A loop proline, with a glutamate and an arginine close by, marks the binding site on the target, 8-oxo-dGTP diphosphatase from Amycolatopsis. The binder is a nanobody. All structures and binding effects are computed, not measured, and may be in error.

Target sequence: MEHTHDIPEVVRLTADALVFVRRRTIWHILMIQRRWEPFRGCWAFPGGHVDPGETFQAAAVRELTEETGLRLADLRVLGIYDHPERDPRGRYVNVAFYAVVPAPIMPTAGDDAAHAAWVAVPWLLRNRGSIAFDHATILADAVPVLDRHTSEVTR

Starting binder sequence: QVQLQESGGGLVQPGGSLRLSCAASGFTISDYASSWVRQAPGEGREWVSTISKSGAFTYYADSVKGRFTIARDNVKNTLYLLMDSLKSDDTAVYYCARLGEDDDFSTYWGQGTQVTVSS

Numbering is sequential along each chain, not by an antibody scheme. The proline is target Pro88, and its neighbours are Glu85 and Arg89. Each candidate is made from, and compared with, the best design so far, called the template. Changes are dropped unless stated otherwise.

## Candidate 1

Binder aspartate 102, which rests against target His49 from CDR3, is changed to glycine. In the prediction, this seems to hurt binding. No reliable bound arrangement emerges. Glycine has no side chain to offer His49 and may also loosen the loop.

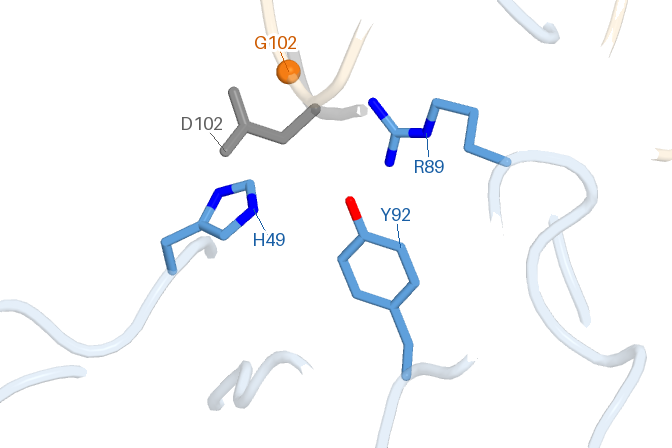
Aspartate 102 to glycine, with the old side chain in gray, the new residue in orange, and target His49, Arg89 and Tyr92 in blue. These views use one predicted model apiece and draw its polar contacts as dashes; only those that persist from model to model count as bonds in the text.

## Candidate 2

The binder changes are glutamate 101 to lysine and aspartate 103 to serine. Glu101 forms a salt bridge with target Arg12 and a backbone hydrogen bond to Tyr92, while Asp103 pairs with target Arg34 and Arg89 and lies against Trp36. Together the changes leave a weaker predicted binder, whose position on the target is uncertain. Removing acids that face arginines is the likely cause, though neither change is isolated.

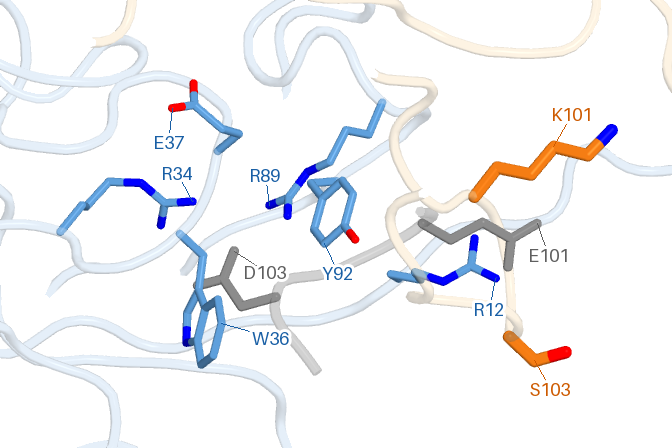
Glutamate 101 to lysine and aspartate 103 to serine, overlaid on the template's pose near target Arg12, Arg34, Trp36 and Arg89.

## Candidate 3

Binder phenylalanine 57, which leans on target Glu85 from CDR2, is changed to arginine. The target is expected to be bound better than by the template, and Arg57 is carried forward. It keeps the Glu85 contact and adds packing and a hydrogen bond with target His83, while binder Ala56 now also meets Glu85. A long, positive side chain plausibly suits this polar, acidic spot better than a nonpolar ring.

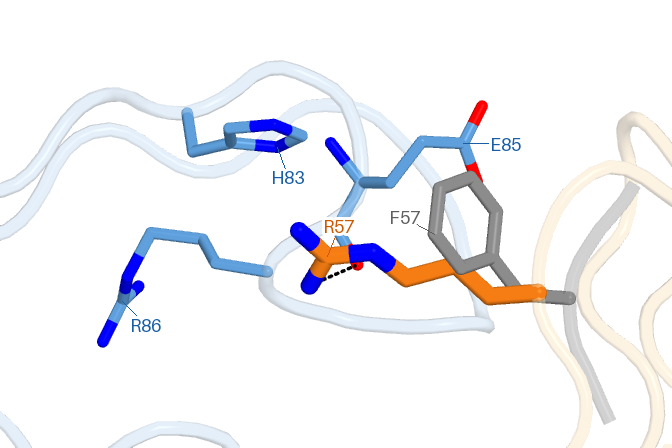
Phenylalanine 57 to arginine, with target His83, Glu85 and Arg86.

## Candidate 4

The binder changes are alanine 33 to serine and aspartate 102 to asparagine. Ala33, in CDR1, sits against target Pro88 and Arg89. In this template, Asp102 forms a salt bridge with target Arg12 and a hydrogen bond to His49. The predicted result is that binding deteriorates sharply, and the complex cannot be modelled with confidence. A hydroxyl beside the proline, the lost charge, or both could be responsible.

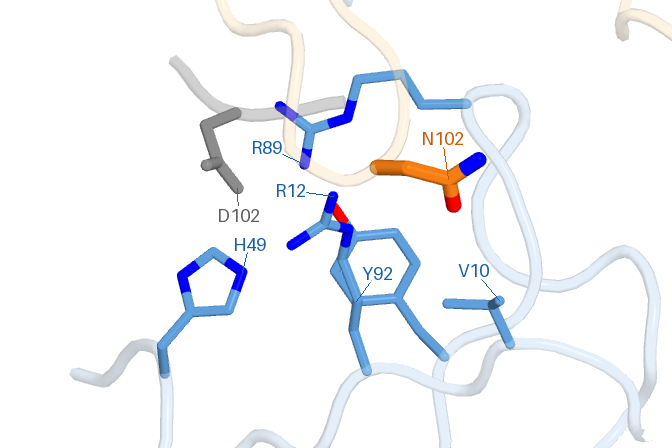
Aspartate 102 to asparagine, overlaid on the template's pose near target Arg12, His49, Arg89 and Tyr92.

## Candidate 5

Binder serine 52 is changed to histidine and aspartate 103 to glutamate. Ser52 hydrogen-bonds to target Glu85 and touches Pro88, and Asp103 engages target Arg34, Arg89 and Trp36. By the prediction, this candidate probably binds less tightly.

His52 still touches Glu85 and Pro88, but its hydrogen bond goes to the backbone of target Asp87. Glu103 finds no lasting partner. Elsewhere, binder Ala33 loses target Arg89, Ala56 loses Glu85, and Arg57 loses its bond to His83. The larger side chains may shift a close fit, and keeping the charge at 103 does not preserve its salt bridges here.

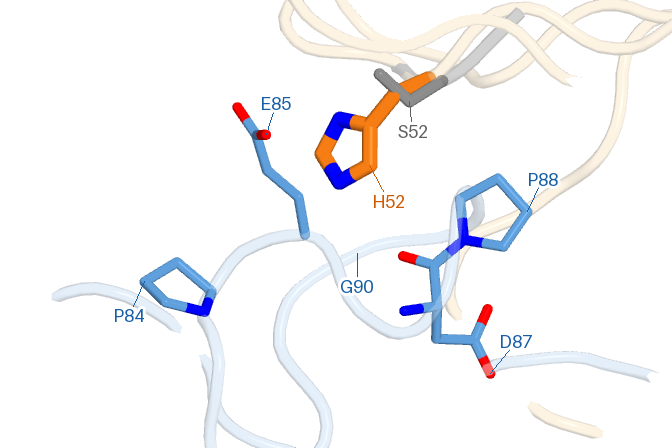
Serine 52 to histidine, with target Glu85, Asp87 and Pro88.

## Candidate 6

The binder changes are alanine 33 to tyrosine and aspartate 104 to isoleucine. Ala33 contacts target Pro88 and Arg89, whereas Asp104 only grazes target Trp36. In the model, the pair seems to hurt binding severely, and no dependable placement is found. Tyrosine may be too large for the space beside Pro88, but its effect cannot be separated from that of isoleucine.

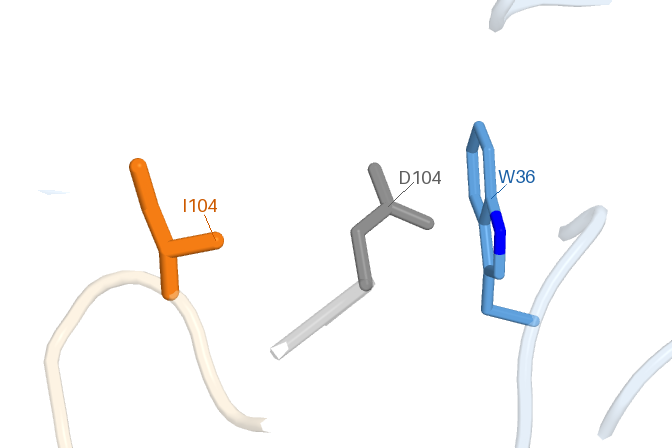
Aspartate 104 to isoleucine, overlaid on the template's pose beside target Trp36.

## Candidate 7

Binder arginine 57, which hydrogen-bonds to target His83 and lies along Glu85, is changed to asparagine. This leaves a weaker predicted binder. Asn57 touches Glu85 and bonds to its backbone but no longer reaches His83. Binder Asp102 also loses its hydrogen bond to target His49, and binder Arg45 comes close to the like charge of target Arg40. Arginine's reach and positive charge may both matter at 57.

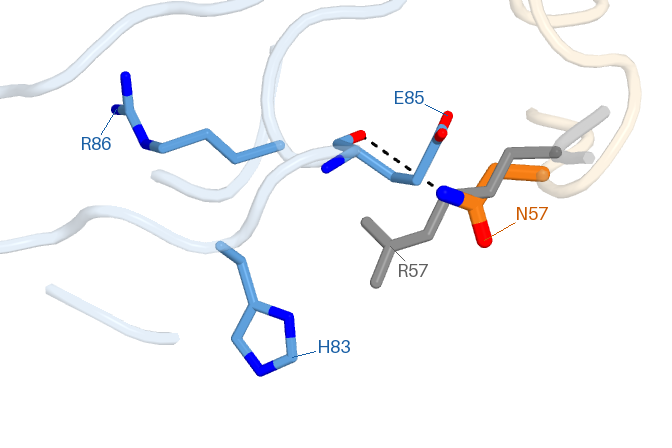
Arginine 57 to asparagine, with target His83, Glu85 and Arg86.

## Candidate 8

Binder lysine 53, whose backbone hydrogen-bonds to that of target Pro88, is changed to leucine. The target is expected to be bound far worse than by the template. The binder's placement becomes unreliable. The contacts do not explain this, since leucine could make the same backbone bond.

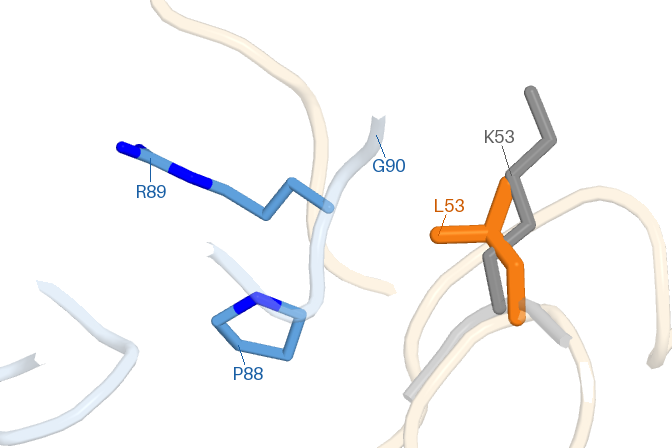
Lysine 53 to leucine, overlaid on the template's pose near target Pro88, Arg89 and Gly90.

## Candidate 9

Binder aspartate 104, in marginal contact with target Trp36, is changed to glycine. The computed result is that binding improves, and Gly104 joins the template. Its contact with Trp36 is just as faint, so the contacts offer no explanation. Glycine might let CDR3 bend more comfortably or relieve repulsion within a run of acidic residues.

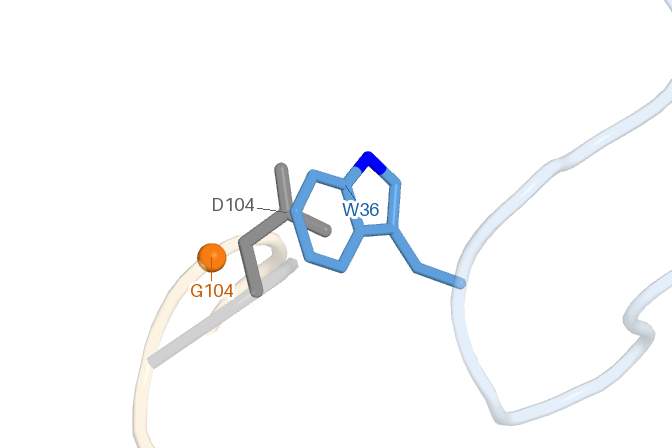
Aspartate 104 to glycine, with target Trp36.

## Candidate 10

The binder changes are threonine 50 to isoleucine and aspartate 102 to lysine. Thr50 touches target Pro38 and Pro88. Asp102 at this stage hydrogen-bonds to target His49 and Tyr92 and pairs with Arg89. By the prediction, the candidate probably binds more tightly, and both changes are kept.

Ile50 retains the prolines and adds target Phe39, while Lys102 rests on His49 without aspartate's polar bonds. Binder Lys53 gains contact with target Arg89, and binder Asp62 leaves target Gly129. Better filling of a hydrophobic patch is a plausible reason, although neither change can be credited alone.

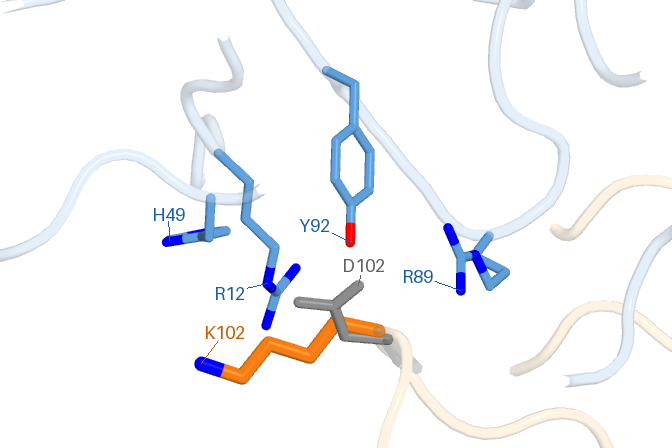
Aspartate 102 to lysine, with target Arg12, His49, Arg89 and Tyr92.

## Candidate 11

Binder alanine 56, which sits against target Glu85, is changed to asparagine. This seems not to matter for predicted binding, and the template keeps alanine. Asn56 only brushes Glu85, suggesting that this contact contributes little.

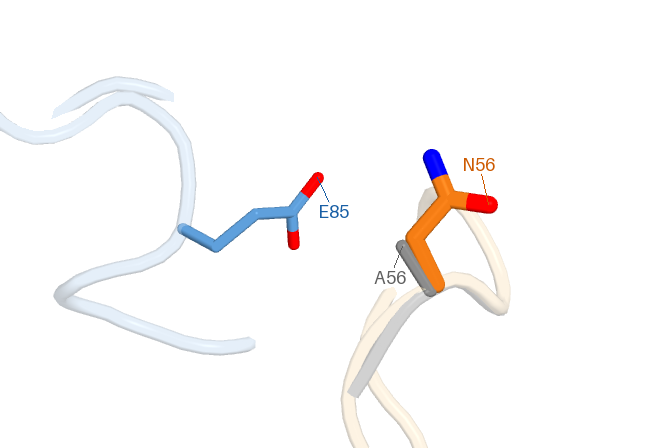
Alanine 56 to asparagine, with target Glu85.

## Candidate 12

Binder isoleucine 50, nestled among target Pro38, Phe39 and Pro88, is changed to phenylalanine. This leaves a much weaker predicted binder, with no trustworthy model of the complex. Both residues are hydrophobic, so the likely problem is shape: the rigid ring may overfill a space that accepts threonine or isoleucine.

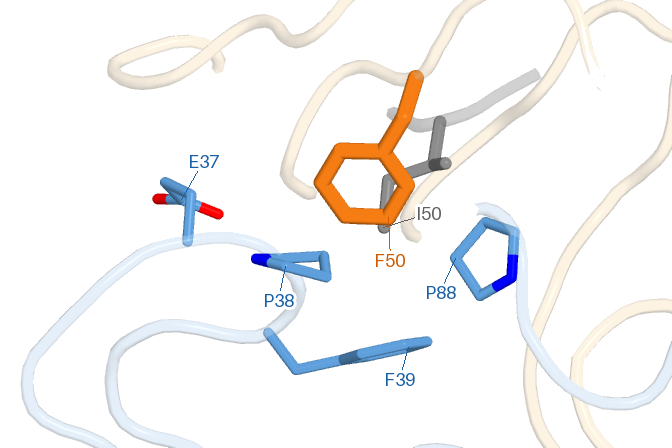
Isoleucine 50 to phenylalanine, with target Glu37, Pro38, Phe39 and Pro88.

## Candidate 13

Binder tyrosine 59 is changed to proline. The tyrosine lies against target Phe39 and Pro88 and hydrogen-bonds to the Glu85 backbone. The target is expected to be bound worse than by the template. Pro59 keeps only Phe39, and binder Lys53 loses contact with target Arg89. Proline appears too short to span the two target loops and may also distort the binder's backbone.

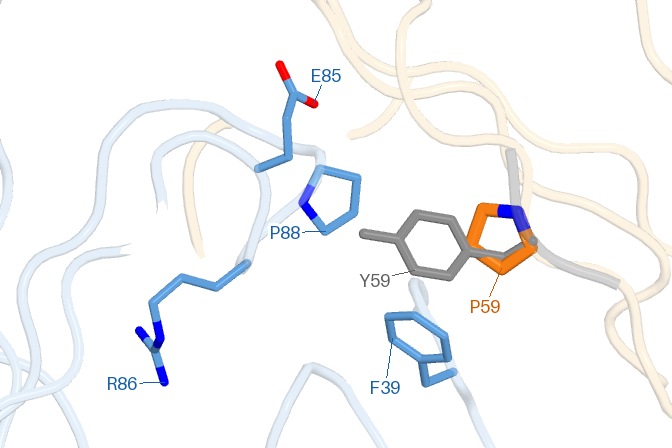
Tyrosine 59 to proline, with target Phe39, Glu85 and Pro88.

## Candidate 14

Binder serine 54, a hydrogen-bond partner of target Glu85, is changed to phenylalanine. The predicted result is that binding deteriorates. Phe54 touches Glu85 but cannot hydrogen-bond to it, and a nonpolar ring is probably a poor substitute for a hydroxyl beside this acid.

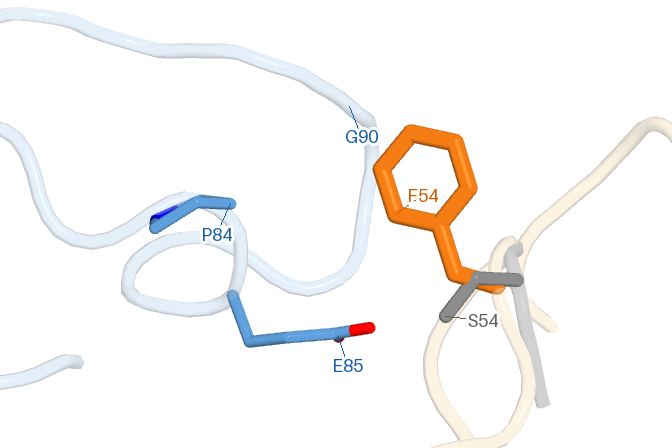
Serine 54 to phenylalanine, with target Pro84, Glu85 and Gly90.

## Candidate 15

Binder tyrosine 59, which links target Phe39, Pro88 and the Glu85 backbone, is changed to leucine. As modelled, the candidate probably binds less tightly. Leucine, like proline, retains only Phe39. Since leucine lacks proline's backbone constraint, the shared loss points to tyrosine's reach and hydroxyl.

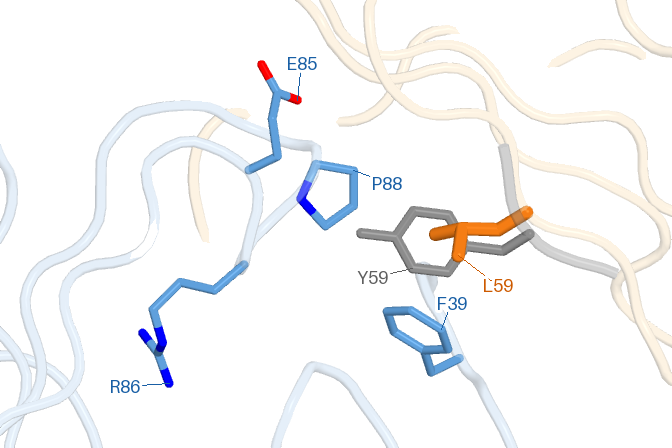
Tyrosine 59 to leucine, with target Phe39, Glu85 and Pro88.

## Candidate 16

Binder lysine 53 is changed to glutamate. In this template, the lysine lies against target Arg89 and keeps its backbone bond to Pro88. The change seems to hurt predicted binding greatly, and no convincing bound arrangement remains. Simple charge pairing would favor glutamate near Arg89, so it does not explain the result. Taken with the leucine candidate, this suggests that lysine has a role beyond its visible contacts.

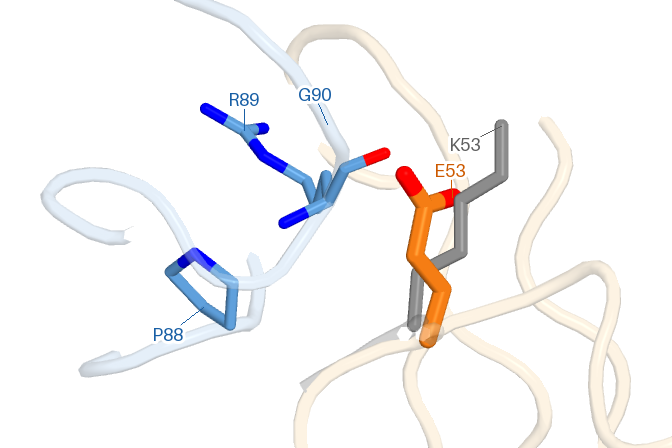
Lysine 53 to glutamate, overlaid on the template's pose near target Pro88, Arg89 and Gly90.

## Candidate 17

The binder changes are lysine 102 to aspartate and glycine 104 to aspartate, both returns to starting residues. Lys102 rests on target His49, and Gly104 skims target Trp36. The pair leaves a weaker predicted binder. Asp102 only grazes His49 and Arg89, although Asp104 settles against Trp36 and binder Asp62 regains target Gly129. The result agrees with the earlier preference for Gly104 but leaves the separate value of Lys102 unresolved.

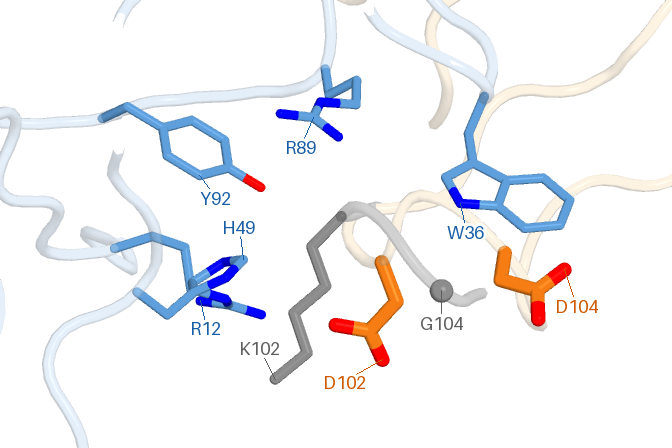
Lysine 102 to aspartate and glycine 104 to aspartate, with target Arg12, Trp36, His49 and Arg89.

## The resulting design

Candidate 10 is the best overall and is predicted to bind far better than the start, with a confidently modelled interface. It carries threonine 50 to isoleucine, phenylalanine 57 to arginine, aspartate 102 to lysine and aspartate 104 to glycine.

Final binder sequence: QVQLQESGGGLVQPGGSLRLSCAASGFTISDYASSWVRQAPGEGREWVSIISKSGARTYYADSVKGRFTIARDNVKNTLYLLMDSLKSDDTAVYYCARLGEKDGFSTYWGQGTQVTVSS

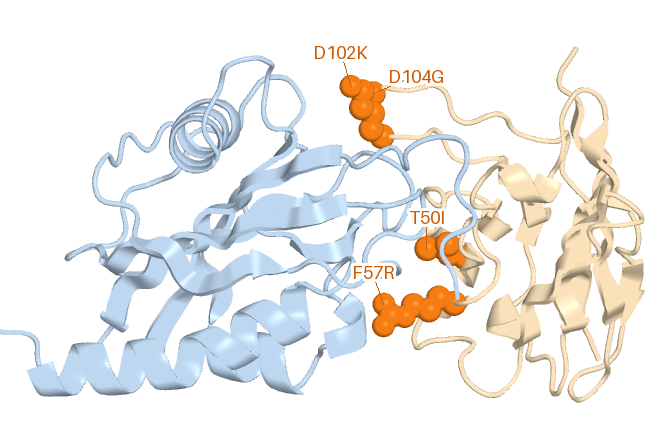
The whole final complex, with the target in pale blue, the binder in pale orange and the side chains that differ from the start as orange spheres.

The predictions favor a binder that fits closely against target Pro38, Phe39 and Pro88, using a medium, branched side chain at 50 and tyrosine at 59. Around target Glu85, they favor hydrogen-bond donors: serine at 54, arginine at 57 and probably serine at 52. In the final model, Arg57 bonds to the Glu85 backbone instead of His83, so its advantage may owe more to charge than to one particular bond. Lysine is preferred at 53, beside target Pro88 and Arg89.

In CDR3, the favored design presents Glu101 to target Arg12 and Asp103 to target Arg34 and Arg89, with a side chain at 102 that reaches target His49 and glycine at 104. Support for binder Ala33, Ser52, Glu101 and Asp103 comes only from paired changes, and the contacts of binder Trp47, Leu99 and Trp109 are untested.

The predictions argue against phenylalanine at 50 or 54, leucine or glutamate at 53, asparagine at 57, shorter nonpolar residues at 59 and glycine at 102. More tentatively, they discourage enlarging 33 or 52 and disturbing the acids that face the target's arginines.